# Designing a minibinder against a pyruvate:ferredoxin oxidoreductase core domain

The target is a bacterial pyruvate:ferredoxin oxidoreductase core domain-containing protein.

Target sequence: MGKKYQEMADSELRYETYQSEDAALLLVAYGYVARVCKEAINTARAEGLKVGLLRPITLWPFPYQVIRDKVDLGCRFLVVEDSLGQMVEDVRIAVQGRAEVHFLGLLSRHLPTDGGMILPGKVLEEIRRLS

Starting binder sequence: GLFAGLSAEEIYDAQEEIYDFVLESGSEEAMEAYREAYREIRPAHVRAYLGEDKESPREIALFALRVQYRYLRERVPDNPEVQRFLDRLYRRLQ

Computed backbone of the complex, before any changes:
């Protein structure tokens, strides 16, 4: 049951993974954006694309080490965030130039559904472009 | 001090609540305050990661929550929706 990402004696989980074991492209997203990304990943997986998600549970502390471990496995990254955070910079700190880090950020005020939300269709477009 | 009695889980939940609120607010000033707070938090956080400082995950998270709360309180004083949100948050979490 979710126990695959327990890392140590510290029982506080600071990240979750979704479809990440065989992912060549790993999305990194927080909050509601992570839920949007899961929808896009489900569609992309149905199309045969090897994409997964790493979801920080907290931004502070940020799970730098799990990202570094994925670099060692050869993953590329797509950081998906609204205009709020600078999480992509933390991902770049973890990666230290050893893997591609792509960024998707949107001006959410102009979305048809109001409220500055990233839509699954836009995420899916980026997954396809990068795959 | 501010929010000192919270568990780690309560702090993590508050961090995400602030994130979601700022996104839903539509306030460019709140968004910028959030970004500025992020930039203030990062150096201390990176030092803890790289330099083996002994701050616990909870202590790092609490520092970040306090900075986020302070920036929204001080940088967006004229937005009543933001200030009411902060008032509700403070009352619930103190």
């Amino acid at each position: 049951m979710g126990k695959k990402y327990q890392e140590m004696a510290d029982s506080e989980l600071r990240y979750e993974t979704y479809q990440s074991e065989d992912a060549a492209l790993l999305l990194v997203a927080y909050g509601y954006v992570a839920r949007v990304c899961k929808e896009a990943i489900n569609t992309a997986r149905a199309e045969g694309l090897k994409v997964g998600l790493l979801r920080p549970i907290t931004l502070w502390p940020f799970p730098y080490q799990v990202i570094r471990d994925k670099v060692d496995l050869g993953c590329r990254f797509l950081v998906v965030e609204d205009s709020l955070g600078q999480m992509v910079e933390d991902v770049r700190i973890a990666v230290q130039g050893r893997a591609e880090v792509h960024f998707l950020g949107l001006l959410s005020r102009h979305l048809p559904t109001d409220g500055g939300m990233i839509l699954p269709g836009k995420v899916l477009e980026e997954i396809r472009r990068l795959s | 001090g501010l929010f000192a009695g919270l568990s780690a889980e309560e702090i993590y939940d508050a961090q995400e609540e602030i994130y979601d609120f700022v996104l839903e607010s539509g306030s460019e000033e709140a968004m910028e305050a959030y970004r500025e707070a992020y930039r203030e938090i990062r150096p201390a956080h990176v030092r803890a990661y790289l330099g083996e400082d002994k701050e616990s995950p909870r202590e790092i998270a609490l520092f970040a929550l306090r900075v986020q709360y302070r920036y929204l309180r001080e940088r967006v004083p004229d937005n009543p929706e933001v200030q009411r949100f902060l008032d509700r948050l403070y009352r619930r979490l103190q």

All structures and outcomes here come from computer prediction, not from experiment.

## A8F and A44V

Neither binder alanine, A8 in helix 1 or A44 in helix 2, has a steady target contact. Predicted affinity after A8F and A44V improves, and this mutant becomes the baseline. F8 packs against target E12, T58 and P61, while V44 makes no lasting contact. The ring's added surface is the likelier cause, though neither change is tested alone.

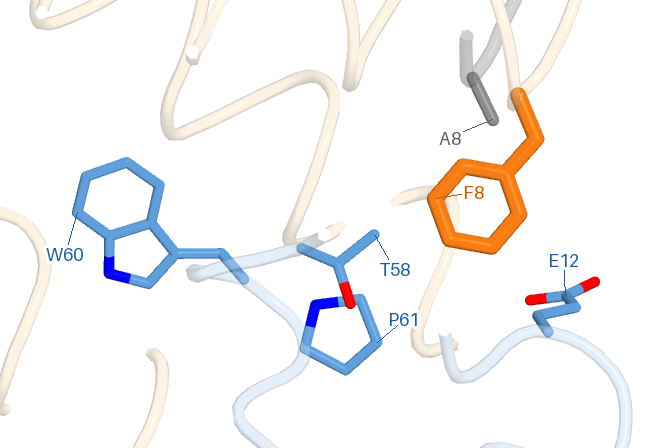
A8F beside target E12, T58, W60 and P61, with the old side chain gray, the new one orange and target residues blue. Each close-up shows one of several predicted models, with close polar atoms joined by dashes; the text follows the consensus of the predictions, so the two can differ.

## Y19W, Y49R and P57A

Binder Y19 rests on target Y30, G31 and L84, Y49 on target M1, Y5 and Y64, and P57 on target Y5, M8, A9 and P61. Modelled binding after these changes is far worse than the baseline's. No reliable pose emerges, and with three packing sites altered, none can be singled out.

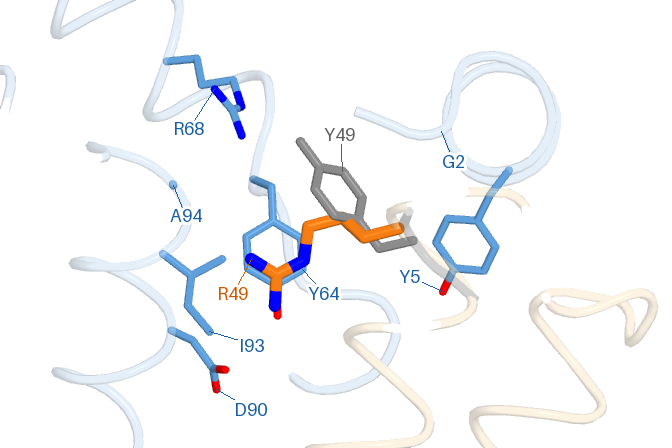
Y49R overlaid on the baseline pose, near target Y5, Y64 and R68.

## L23Y and S56I

Binder L23 lies against target Y32, D82 and L84, and the loop residue S56 touches target M8. With L23Y and S56I in place, the binder is predicted to fall far below the baseline. Its placement is uncertain. Both side chains grow, so crowding is one possibility.

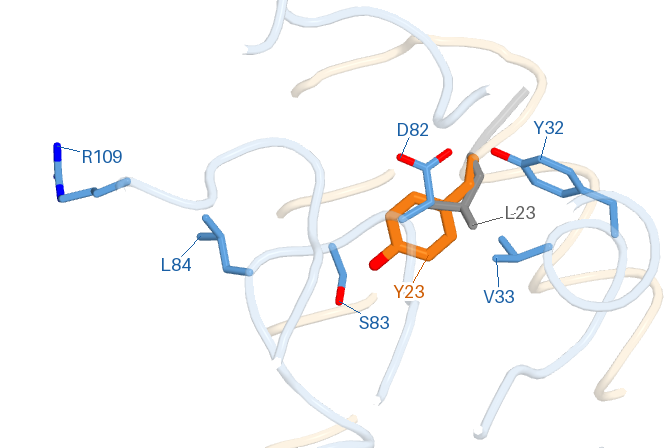
L23Y near target Y32, D82 and L84.

## L23Y and Y38R

L23Y now accompanies a change at binder Y38, which packs on target W60 and Q86 and hydrogen-bonds to target D90. Computed affinity is reduced. R38 keeps those packing partners and forms a salt bridge with D90, but Y23 retains only target D82. The new charge pair apparently cannot offset losing leucine's fit, the ring at 38, or both.

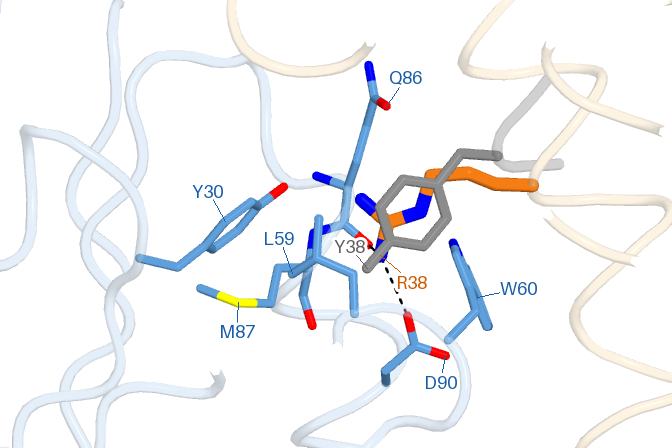
Y38R among target W60, Q86 and D90.

## Y49W and A64P

Binder Y49 contacts target M1, Y5 and Y64, while binder A64, in helix 3, touches target W60. Predicted binding after Y49W and A64P is much weaker than the baseline's. Both new residues keep the old partners, but binder H45 loses target Y5, P61 and F62. Proline lacks the backbone NH that a helix needs, so local distortion is a plausible cause.

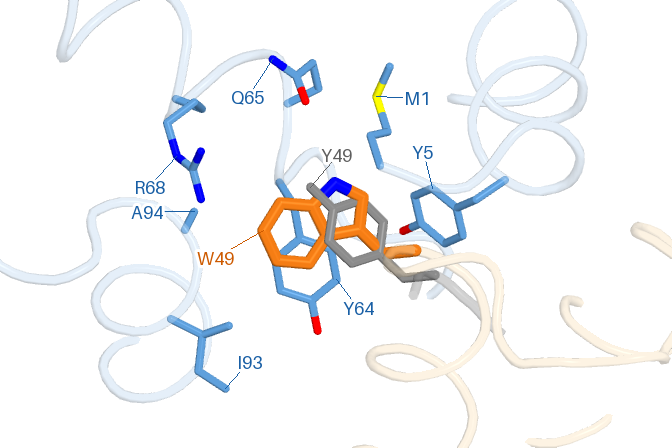
Y49W beside target M1, Y5 and Y64.

## E9T and Y12W

In binder helix 1, E9 forms a salt bridge with target R14, and Y12 packs on target R14, I57 and T58. With E9T and Y12W, the modelled binder underperforms the baseline by a wide margin. The salt bridge disappears and the pose shifts, taking binder Q15 and Y38 off target W60. Either the lost charge or the larger ring could be responsible.

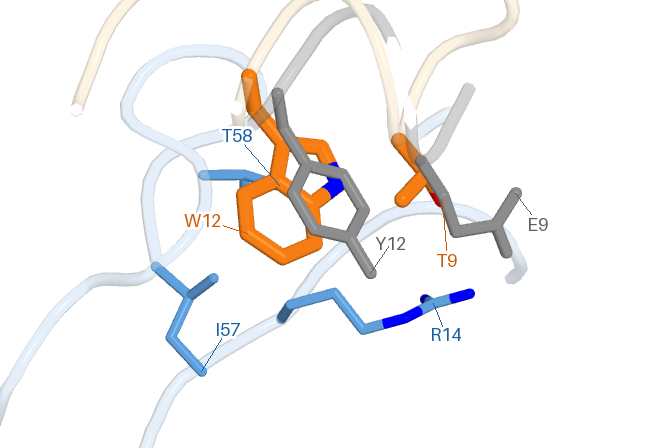
Y12W and E9T near target R14, I57 and T58.

## Y19F and R39L

Binder Y19 covers target Y30, G31 and L84, whereas R39 only grazes target Q86. Expected affinity after Y19F and R39L drops sharply, and no dependable pose is found. The contacts do not explain this: Y19F removes just a hydroxyl, and R39 has little contact to lose.

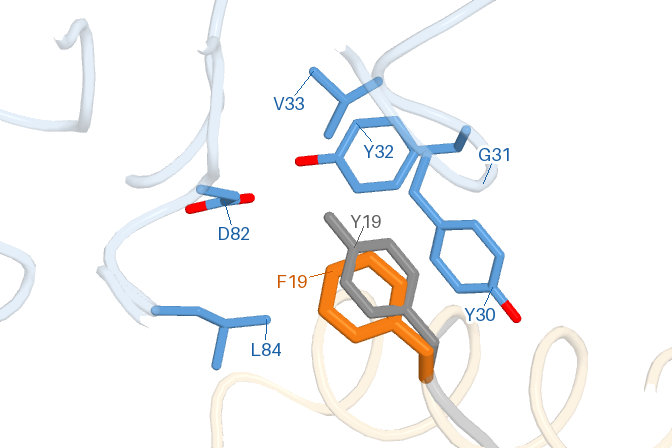
Y19F overlaid on the baseline pose, near target Y30, G31 and L84.

## Y49W and R91E

The change at binder Y49, beside target M1, Y5 and Y64, is now paired with one at R91, in helix 4 and without steady target contact. Predicted binding is better than the baseline's, and both changes are carried forward. W49 packs on target Y5, Y64 and R68 and hydrogen-bonds to target Q65, while binder V46 gains target Y64 and I93. The broad indole may suit this patch, though E91 could contribute indirectly. This also points to proline as the trouble in the earlier Y49W mutant.

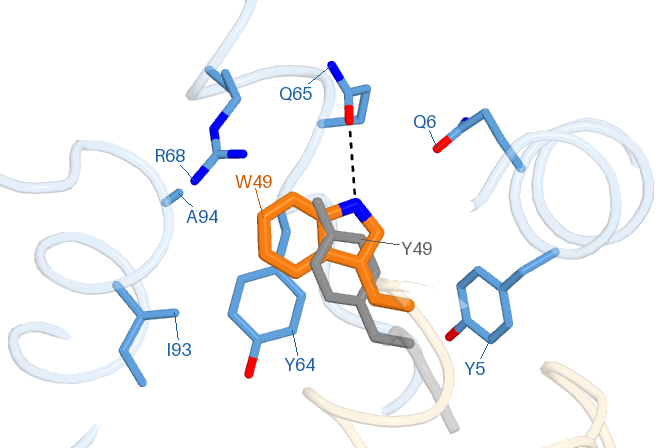
Y49W among target Y5, Y64, Q65 and R68.

## Q15I, E16P and A64L

Binder Q15 hydrogen-bonds to the backbone of target W60, E16 leans on target Y30, and A64 touches target W60. With all three changes, the binder is predicted to do far worse than the baseline. It has no convincing pose. Isoleucine cannot make glutamine's hydrogen bond, proline may bend helix 1, and leucine may crowd W60.

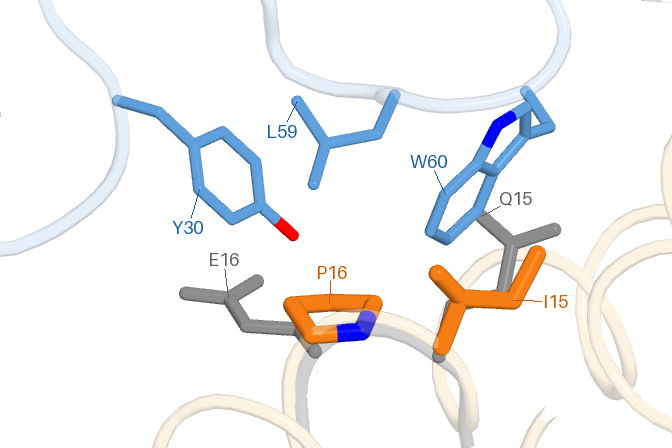
Q15I and E16P overlaid on the baseline pose, near target Y30, L59 and W60.

## Y12S, E16D and H45A

Binder Y12 packs on target R14 and T58, and E16 on target Y30. Binder H45 touches target W60, P61 and Y64 and hydrogen-bonds to target Y5 and the F62 backbone. Computed affinity after these changes improves, giving a new baseline.

S12 hydrogen-bonds to target T58 and D16 to target Y30, while A45 keeps only target W60. Binder F8 gains target R14 and T58, both former partners of Y12. Shorter side chains may let the helices settle more closely, but the gain belongs to the three changes together.

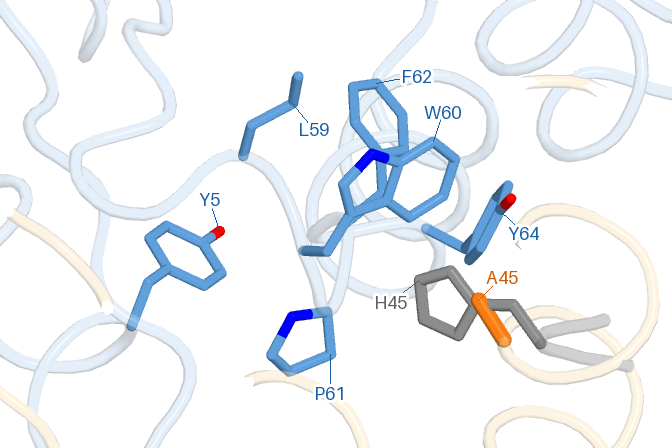
H45A near target Y5, W60, P61, F62 and Y64.

## P57L and A61F

In binder helix 3, P57 touches target E12, and A61 brushes target W60 and P61. Modelled binding after P57L and A61F is far poorer than the baseline's. L57 reaches target K4 and M8, and F61 packs on target M8, E12, W60 and P61. However, the pose moves and binder F8 loses target R14, T58 and P61. The added bulk seems to displace an existing fit.

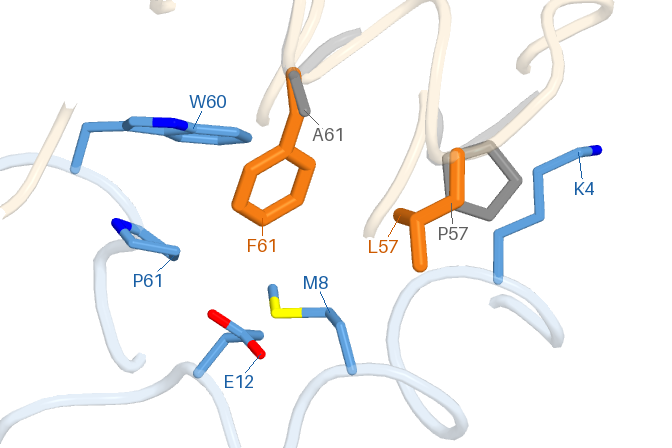
A61F and P57L near target K4, M8, E12, W60 and P61, with the old binder overlaid on the new pose.

## F8N, E28K and R42M

Binder F8 packs on target R14, T58 and P61, and E28 lightly touches target R109. Binder R42 forms salt bridges with target E89 and D90 and hydrogen-bonds to target Q86. With these changes, the binder is expected to trail the baseline greatly, and no trustworthy pose is found. Losing the ring and the salt bridges probably matters, though the charge reversal near target R109 may add to the cost.

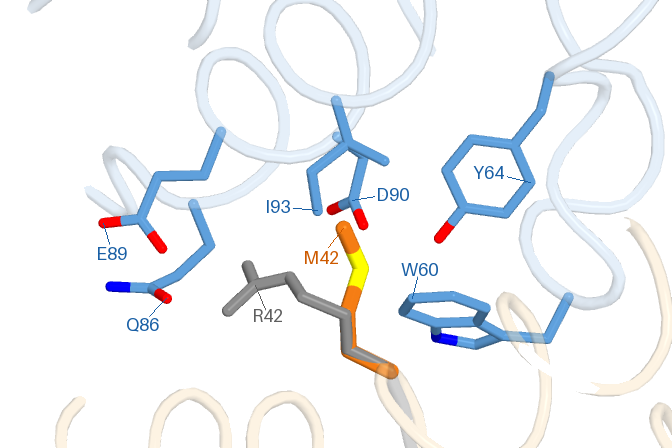
R42M overlaid on the baseline pose, near target Q86, E89 and D90.

## Q15I and I41Y

Binder Q15 hydrogen-bonds to the backbone of target L59 and W60, and binder I41 packs against that same tryptophan. Predicted affinity after Q15I and I41Y falls steeply, with the pose unresolved. Both Q15I mutants fare badly, which suggests that this target backbone needs a polar partner, although tyrosine may also be too large at 41.

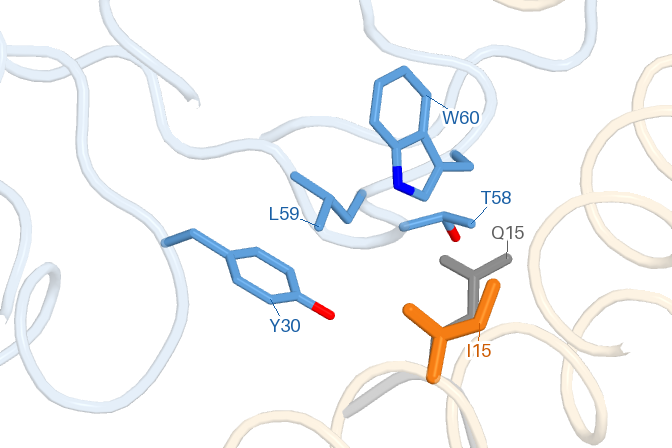
Q15I overlaid on the baseline pose, near target L59 and W60.

## E28Q and W49Y

Binder E28 sits at the fringe of target R109, while W49 packs on target Y64, Q65, R68 and A94. Computed binding after E28Q and W49Y is on par with the baseline's, and neither change is kept. Q28 hydrogen-bonds to target H110. Y49 gives up R68 and A94 but keeps Y64 and a hydrogen bond to Q65. Either aromatic seems workable here, unless Q28 masks a loss.

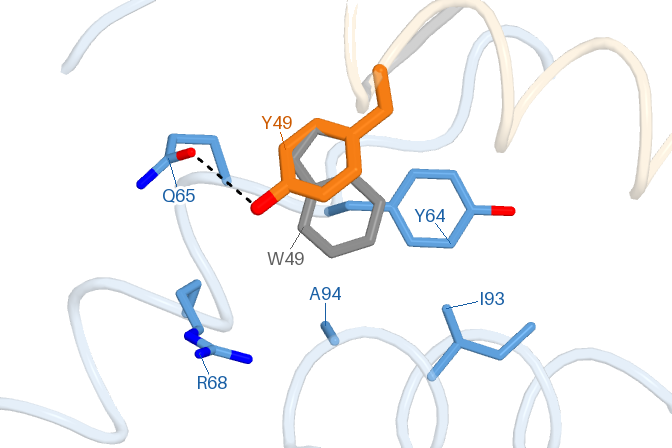
W49Y beside target Y64, Q65, R68 and A94.

## Y19I, Y38W and P57D

Binder Y19 touches target Y30 and L84, Y38 packs on target W60 and hydrogen-bonds to target D90, and P57 meets target E12. With these changes, the modelled binder lags far behind the baseline and cannot be placed reliably. Possible causes are the lost ring at 19, the lost hydroxyl at 38, and a negative charge near target E12.

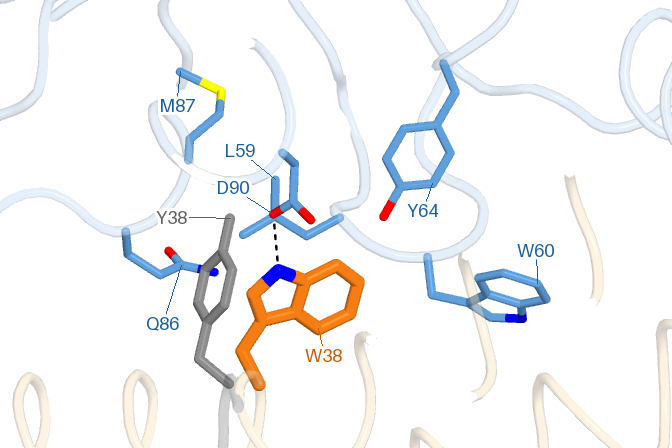
Y38W overlaid on the baseline pose, near target W60, Q86 and D90.

## R35F and R39F

Binder R35 hydrogen-bonds to the backbone of target S83 and L84, while R39 skims target Q86. Predicted affinity after R35F and R39F is essentially unchanged, so the baseline stays. F35 packs on target S83 and Q86, and F39 has no steady contact. Packing may substitute for the hydrogen bonds at 35. Arginine also looks dispensable at 39, which shifts suspicion toward Y19F in the earlier pairing with R39L.

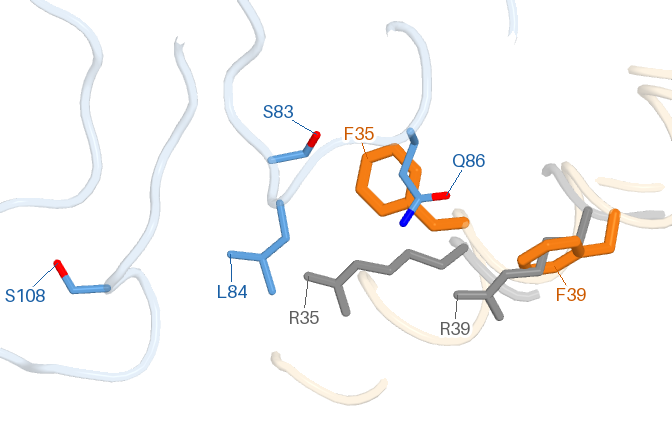
R35F and R39F near target S83, L84 and Q86.

## I41V and A64Y

Binder I41 and A64 both pack against target W60. Modelled binding after I41V and A64Y is far worse than the baseline's. Both new residues still touch W60, but binder Q15 stops packing on it and D16 loses its hydrogen bond to target Y30. A large ring at binder position 64 may disturb the fit around W60, though trimming I41 could also contribute.

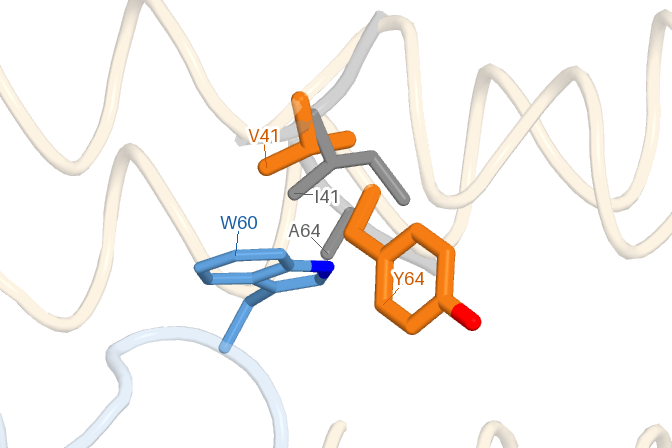
A64Y and I41V around target W60.

## What this target wants from a binder

The best design carries A8F, Y12S, E16D, A44V, H45A, Y49W and R91E. It has a confidently modelled interface and is predicted to bind far better than the starting binder.

Final binder sequence: GLFAGLSFEEISDAQDEIYDFVLESGSEEAMEAYREAYREIRPVAVRAWLGEDKESPREIALFALRVQYRYLRERVPDNPEVQRFLDRLYERLQ

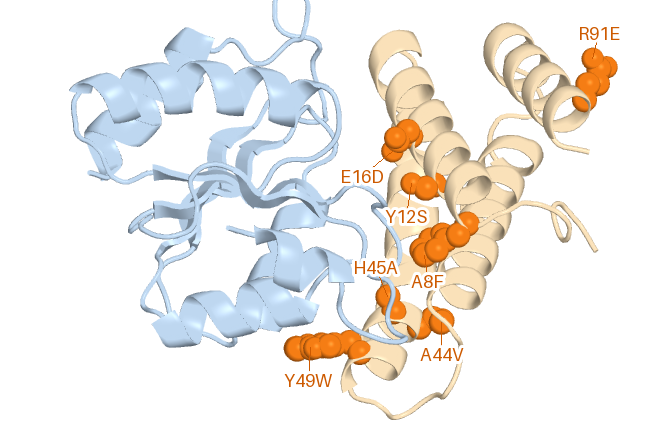
The final complex, with the target pale blue, the binder pale orange and side chains that differ from the start as orange spheres.

The predictions favor a close fit around target W60, formed by binder Q15, Y38, I41, A45 and A64. That means glutamine at 15 to bond with the target backbone, tyrosine at 38 to reach target D90, a medium hydrophobic side chain at 41, and small ones at 45 and 64.

Around this center, they favor an aromatic at binder position 8 against target T58 and P61, and short polar residues at 12 and 16 for target T58 and Y30. Binder Y19 and L23 cover target L84, binder R42 pairs with target E89 and D90, and tryptophan or tyrosine at 49 lies on target Y64. Binder positions 28, 35 and 39 appear more tolerant.

The predictions disfavor proline within the contacting helices, extra bulk at binder positions 57, 61 and 64, and replacing Q15, Y19, L23, Y38 or R42. Because every mutant combines changes, these preferences for individual positions remain inferences.